# Editing a nanobody against a Pyrococcus furiosus DUF4143 protein

The target is a DUF4143 domain-containing protein from Pyrococcus furiosus.

Target sequence: MLTLTFLHNDGVKDTGHRIENIVALELLRRKYYQEPRLEIRYWMDSKGEVDFVVLTGFEVKELIQVSYSIDDIETKQREVGALLRASRLLKCNNLTVVTWDYEGTEVYKGKRVRFVPLWKWLLG

Starting nanobody, numbered sequentially rather than by an antibody scheme: QVQLVESGGGLVQAGGSLKVSCAASGRTISNYALAWFRQAPGKEREFVSGISHKGNTLYADSVKGRFTISRDNTKNTVSLQMDSLKPEDTAVYYCAADQVGVDPSSDEEEYEYWGQGTQVTVSS

Modelled complex:
Amino acid sequence: MLTLTFLHNDGVKDTGHRIENIVALELLRRKYYQEPRLEIRYWMDSKGEVDFVVLTGFEVKELIQVSYSIDDIETKQREVGALLRASRLLKCNNLTVVTWDYEGTEVYKGKRVRFVPLWKWLLG
Amino acid sequence: QVQLVESGGGLVQAGGSLKVSCAASGRTISNYALAWFRQAPGKEREFVSGISHKGNTLYADSVKGRFTISRDNTKNTVSLQMDSLKPEDTAVYYCAADQVGVDPSSDEEEYEYWGQGTQVTVSS
């Protein structure tokens, strides 16, 4: 199980780690109760990572980053940059950043990136 | 929109020096990763040098020790000082910018904005 492999130890207490755990559990809930054929994976390259890759068979349906805040420009660049690199390689344009409280849609390299606060992402 | 315009190209003898510059307009590029690429006639475009928004640099092996990249965020410019020039450095030099790059990349697909280029010719 991909998401269980990427969870931090119980001794790590930060808000980003907790948001990642909540997203992982919700993706697993959606898999087991709604779409059993979903696979939840992890992607990385030499420059960064994408926290969740959601796919069915060979089709990548969504790429999801989790970041408590994107107020720091370097953090935002890493999160979005990794999404865009993964989008190109995995051929998926459904790009989401789950945040604590920032909501918006921004365009990078001709691709839409949705920033969705956790509470809203959980509803959808 | 960001527009990039290169200047400073020309004819120089082998062993000589030349400085090319790139000015950005439309938006500040102070948070962007910036790079120089070059293309000789009949060749593929190749990476020359790049610089992060914090000033960290990357150089192609063929130009290390001879070329120096720099940026001036006050003037919204990036420059390439080229010393000990060789005939093999003859090319059109292109300025490129990546809005989401933390560090410069040798992969030209990472760069969203490109100038039209400036010719550098090194005679024997």

All structures and binding effects here are computed rather than measured, so any of them may be mistaken.

## D107A/E112Q

What does D107A/E112Q do in the binder's CDR3?

Prediction: The variant is far less likely to bind, by the model, which cannot place it confidently. In the starting design, Asp107 forms a salt bridge with target Arg88, and Glu112 rests against target Lys109. Losing negative charge beside these basic residues may be the cause, but the edits cannot be separated.

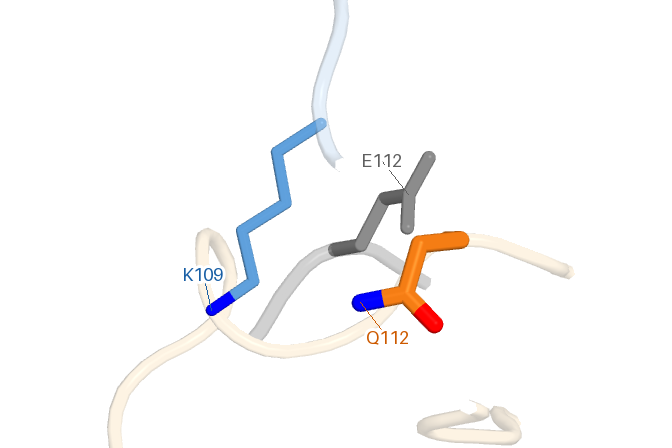
E112Q beside target Lys109, with the old side chain gray, the new one orange and the target's residues blue. Each close-up shows one of several predicted models, with close polar atoms joined by dashes; some don't hold up in repeat predictions, and the text doesn't count them.

## Q99G

How does Q99G, in CDR3, compare with the incumbent, the best design so far?

Prediction: It is predicted to be strongly deleterious, leaving no reliable pose. Gln99 lies against target Tyr108 and hydrogen-bonds through its backbone to target Gln77. Glycine offers no side chain to the ring and may loosen the loop.

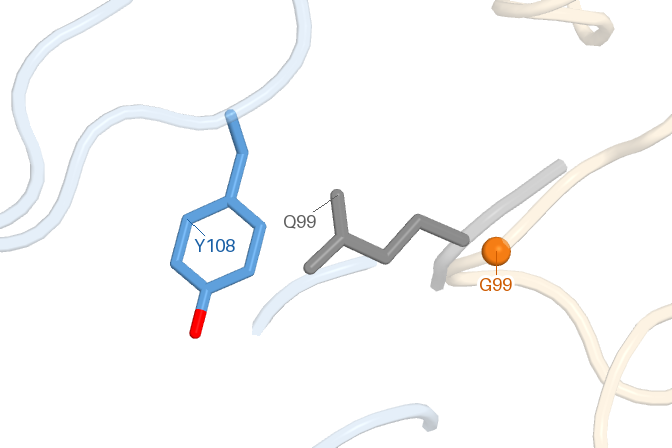
Q99G with target Tyr108.

## E110V

What follows from E110V in CDR3?

Prediction: Binding becomes much less likely, by the model, and the pose is uncertain. Glu110 touches target Arg85, forms salt bridges with Arg88 and Lys109, and makes a backbone hydrogen bond to Lys109. Valine is short and uncharged, probably a poor match for this basic cluster.

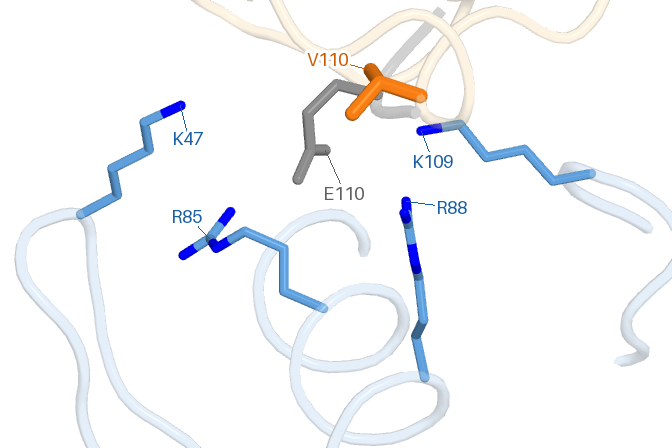
E110V with target Lys47, Arg85, Arg88 and Lys109.

## G101V/S105Y

How does CDR3 respond to G101V/S105Y?

Prediction: The pair is predicted to be highly deleterious, with no dependable placement. Gly101 only grazes target Gln77, while Ser105 hydrogen-bonds to target Lys47. Both replacements add bulk, and either could crowd the loop.

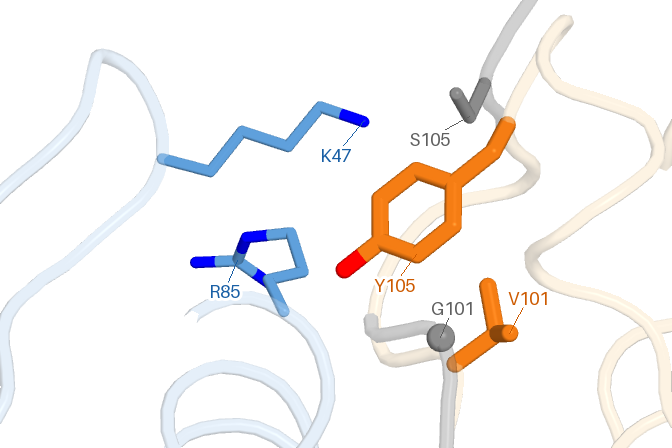
S105Y and G101V with target Lys47 and Arg85.

## K54V/D98P

What happens when K54V/D98P changes CDR2 and CDR3 together?

Prediction: By the model, this variant is far less likely to bind, and its position is unresolved. The incumbent's Lys54 pairs with target Glu74, and its Asp98 with target Lys109. Neither replacement can form a salt bridge, and proline also restricts the backbone, so several causes are possible.

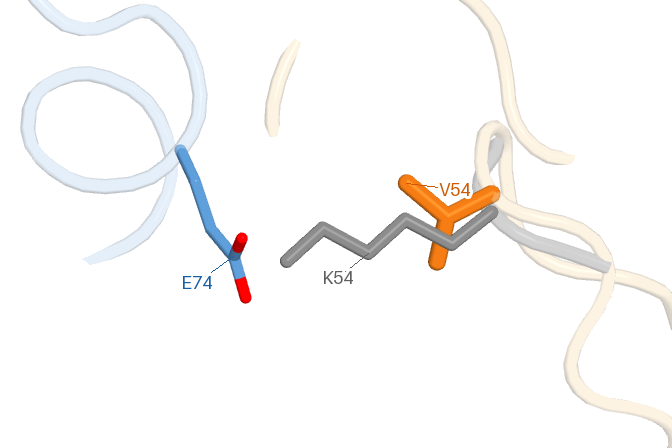
K54V near target Glu74, with the variant overlaid on the earlier design's pose.

## H53S/S105D

What is the effect of H53S/S105D, in CDR2 and CDR3?

Prediction: The pair is predicted to be beneficial and becomes the incumbent. His53 only brushes target Glu74 and Gln77, and Ser53 makes no lasting contact. At position 105, aspartate turns the hydrogen bond with target Lys47 into a salt bridge.

Elsewhere, the binder's Glu110 also pairs with Lys47 and Gly101 gains a backbone hydrogen bond to Gln77, while Asp107 loses its bridge to target Arg88. Better charge matching at Lys47 is a plausible explanation, though neither edit is tested alone.

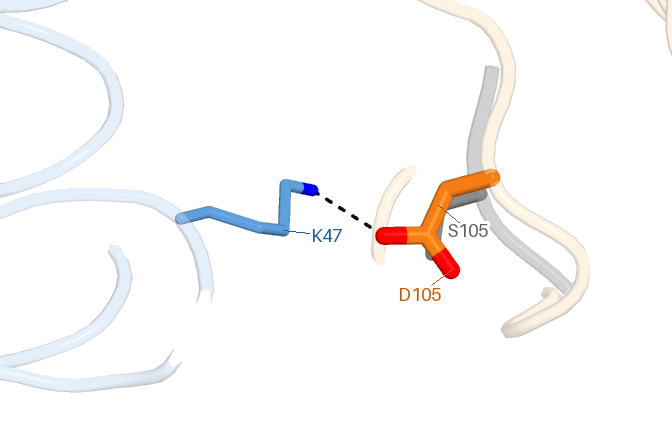
S105D with target Lys47.

## G101D

How does G101D, in CDR3, fare against the new incumbent?

Prediction: It is much less likely to bind, by the model, which finds no convincing pose. Gly101 hydrogen-bonds to target Gln77 through its backbone. With the earlier valine variant, this suggests that the loop needs glycine's small size or flexibility here.

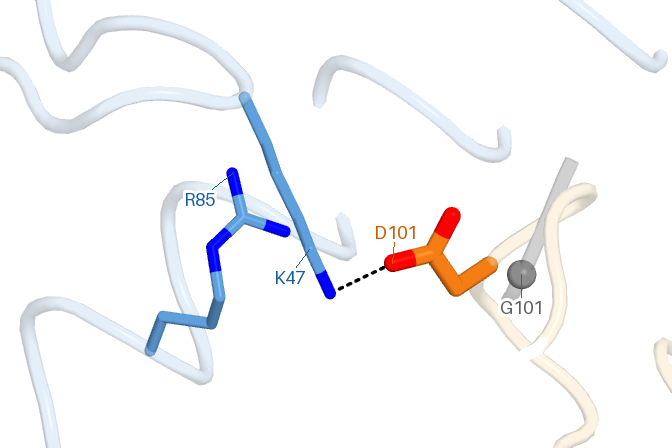
G101D with target Lys47 and Arg85.

## D103E

What does D103E change in CDR3?

Prediction: This edit is predicted to be beneficial and joins H53S/S105D in the incumbent. Glutamate keeps the negative charge and adds one methylene, but neither residue touches the target consistently, and the binder's Gly101 loses its hydrogen bond to target Gln77. The contacts do not explain the gain.

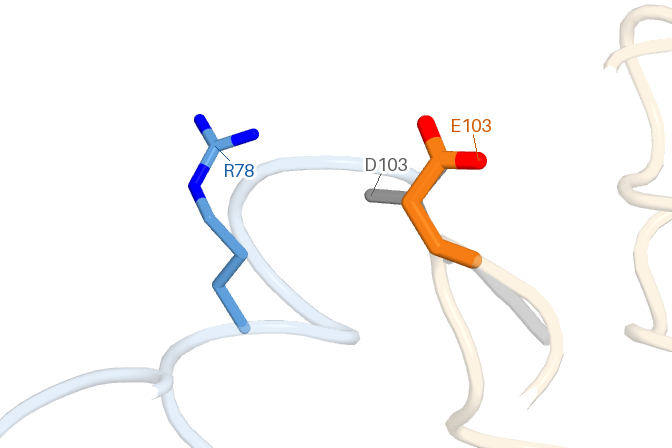
D103E with target Arg78.

## D98G/V100T

Where does D98G/V100T, in CDR3, leave the design?

Prediction: It is far less likely to bind, by the model, and lacks a trustworthy pose. Asp98 forms a salt bridge with target Lys109, and Val100 nestles against target Val80, Gly81 and Tyr108. One edit removes a charge and the other brings a hydroxyl to a mostly nonpolar patch; both could contribute.

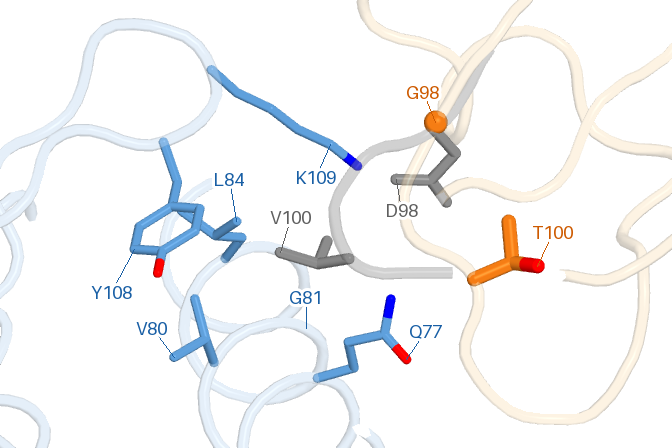
V100T and D98G, overlaid on the earlier design's pose, with target Gln77, Val80, Gly81, Leu84, Tyr108 and Lys109.

## V100T/E110K

What about V100T/E110K in the same loop?

Prediction: A strongly deleterious effect is predicted, again without a settled pose. Besides changing the nonpolar contact at Val100, the variant reverses the charge of Glu110. Lysine would probably be repelled by target Arg85, Arg88 and Lys109.

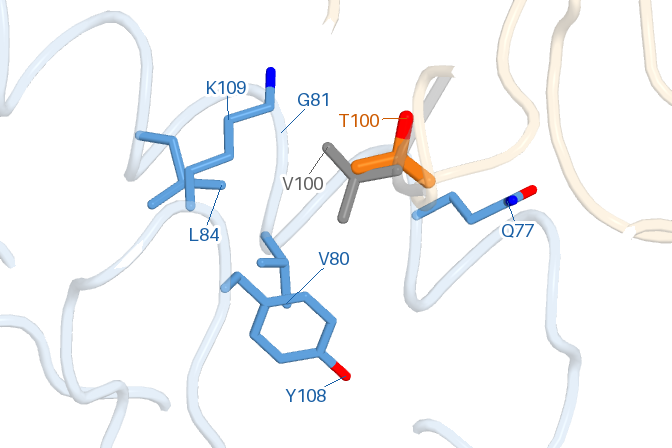
V100T, overlaid on the earlier design's pose, with target Gln77, Val80, Gly81, Leu84, Tyr108 and Lys109.

## V100T

What does V100T do alone?

Prediction: The variant is less likely to bind, by the model. Thr100 still meets target Val80 and Tyr108 and trades Gly81 for Leu84, while the binder's Gly101 regains its bond to target Gln77. Threonine resembles valine in shape, so the cost probably lies in burying a hydroxyl. The drop is smaller than in the two preceding variants, suggesting that D98G and E110K each add to the loss.

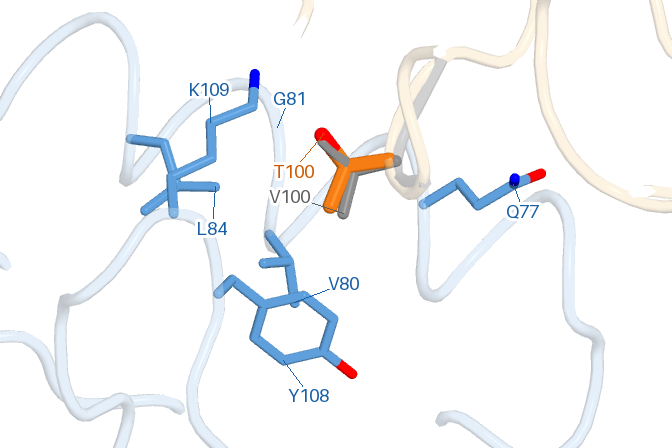
V100T with target Gln77, Val80, Gly81, Leu84, Tyr108 and Lys109.

## Q99E/E110S

How does Q99E/E110S, in CDR3, turn out?

Prediction: It is predicted to be very deleterious. Glu99 keeps glutamine's contacts with target Gln77 and Tyr108. Ser110 keeps the backbone bond to target Lys109 but loses both salt bridges and the Arg85 contact, and the binder's Glu112 loses a hydrogen bond to the Lys109 backbone. These losses point toward E110S, although the new charge at position 99 may also matter.

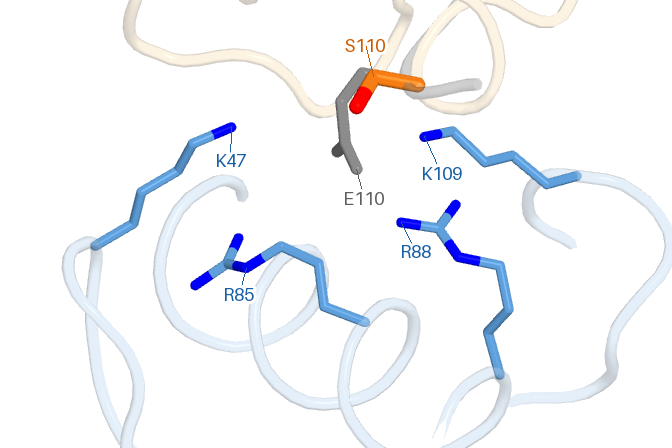
E110S with target Lys47, Arg85, Arg88 and Lys109.

## Q99L/V102I

What comes of Q99L/V102I in CDR3?

Prediction: The model makes binding far less likely and cannot settle on a pose. Gln99 adjoins target Tyr108, and Val102 fits against Glu74, Gln77 and Arg78 on a target helix. Leucine changes shape and polarity, and isoleucine adds a carbon; either might disturb a close fit.

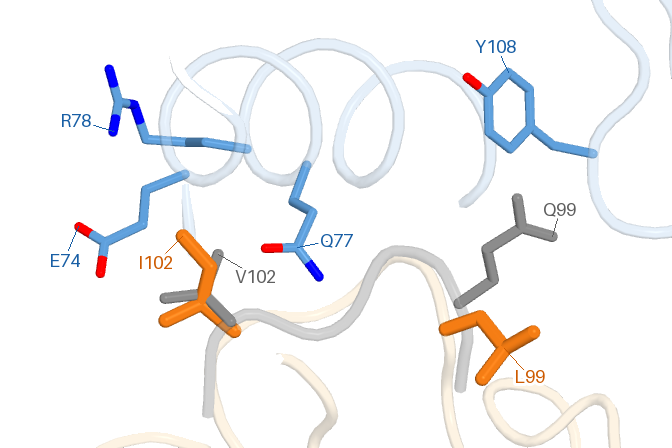
V102I and Q99L with target Glu74, Gln77, Arg78 and Tyr108.

## E109M/E110M

How is the design affected by E109M/E110M in CDR3?

Prediction: The pair is predicted to be severely deleterious, and no pose is convincing. Both binder glutamates form salt bridges with target Arg88, and Glu110 also pairs with target Lys109. Methionine offers similar length without charge, which suggests that reach alone is not enough.

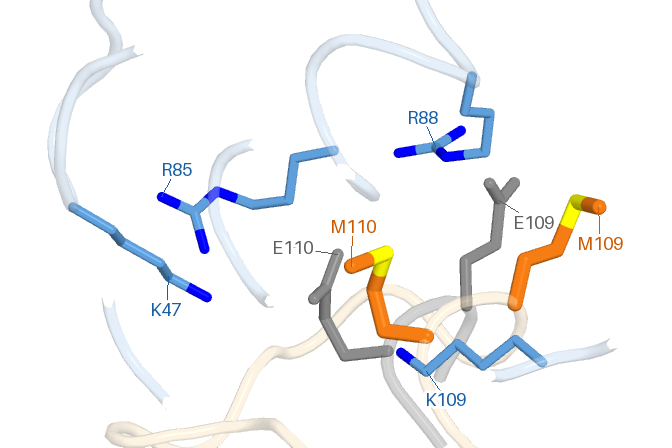
E110M and E109M with target Lys47, Arg85, Arg88 and Lys109.

## K54M

What does K54M do in CDR2?

Prediction: By the model, it makes the nanobody less likely to bind. Lys54 forms a salt bridge with target Glu74, whereas Met54 holds no steady contact. The binder's Glu112 also loses its hydrogen bond to target Lys109. As with the earlier valine, the missing positive charge is a likely factor.

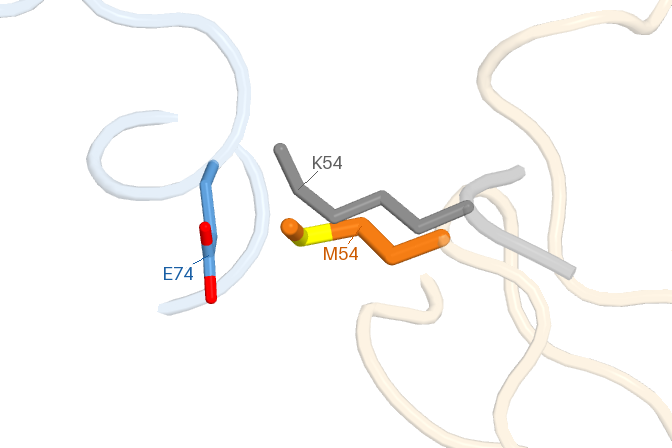
K54M with target Glu74.

## E112V

How does E112V, late in CDR3, compare?

Prediction: The edit is predicted to be strongly deleterious. Val112 still leans on target Lys109 but lacks glutamate's hydrogen bond to that residue's backbone. The carboxylate seems to matter, perhaps for its charge too, since the earlier variant carrying neutral glutamine also fares poorly.

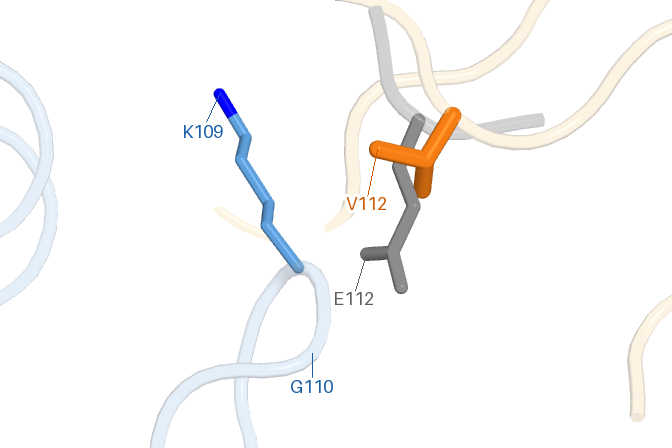
E112V with target Lys109 and Gly110.

## V102Y

What results from V102Y in CDR3?

Prediction: This variant is much less likely to bind, by the model. Tyr102 stays against target Glu74 and Arg78 and adds a hydrogen bond to Glu74, but loses valine's contact with Gln77. Elsewhere, the binder's Lys54 and Asp105 gain packing against target Glu74 and Lys47, respectively, and Gly101 bonds to Gln77. These mostly added contacts do not explain the drop, though the ring may fit less well than compact valine.

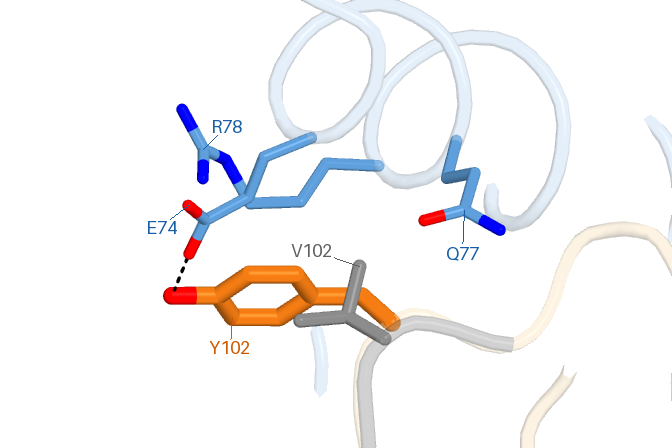
V102Y with target Glu74, Gln77 and Arg78.

## The final design

The best design overall carries H53S/D103E/S105D. By the model, it is far more likely to bind than the starting nanobody, although its interface is predicted with only moderate confidence.

Final sequence: QVQLVESGGGLVQAGGSLKVSCAASGRTISNYALAWFRQAPGKEREFVSGISSKGNTLYADSVKGRFTISRDNTKNTVSLQMDSLKPEDTAVYYCAADQVGVEPDSDEEEYEYWGQGTQVTVSS

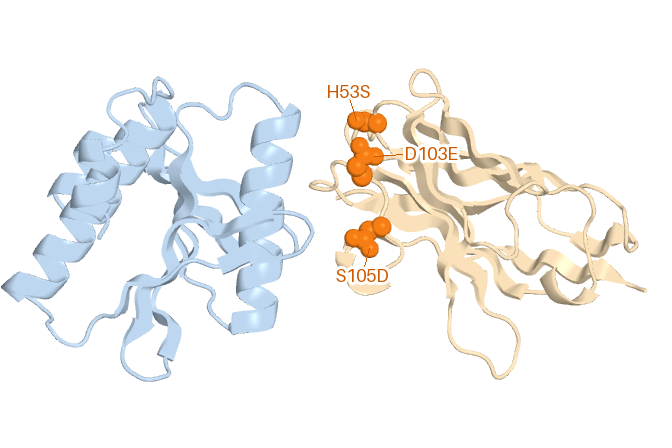
The whole final complex, with the target pale blue, the binder pale orange and side chains that differ from the start as orange spheres.

## What this target wants from a binder

The predictions favor an acidic CDR3 facing the target's basic residues. The binder's Glu110 pairs with target Arg88 and Lys109, Glu109 with Arg88, Asp98 with Lys109 and Asp105 with Lys47, while Glu112 bonds to the Lys109 backbone. Single edits support Glu110 and Glu112 most directly. In CDR2, the favored charge is positive, with Lys54 opposite target Glu74.

The predictions also favor compact, nonpolar side chains along the target helix: binder Val100 against target Val80, Gly81 and nearby Tyr108, and Val102 against Glu74, Gln77 and Arg78. Glycine is preferred between them, and Gln99 is best kept against Tyr108. In CDR1, Asn31 contacts target Ile73 and Gln77 but is never varied. Ser53 and Glu103 belong to the favored design without steady contacts of their own.

The changes to avoid, by the model, are removing or reversing the paired charges, stripping the side chain from position 99, adding a hydroxyl at 100, and enlarging 101 or 102.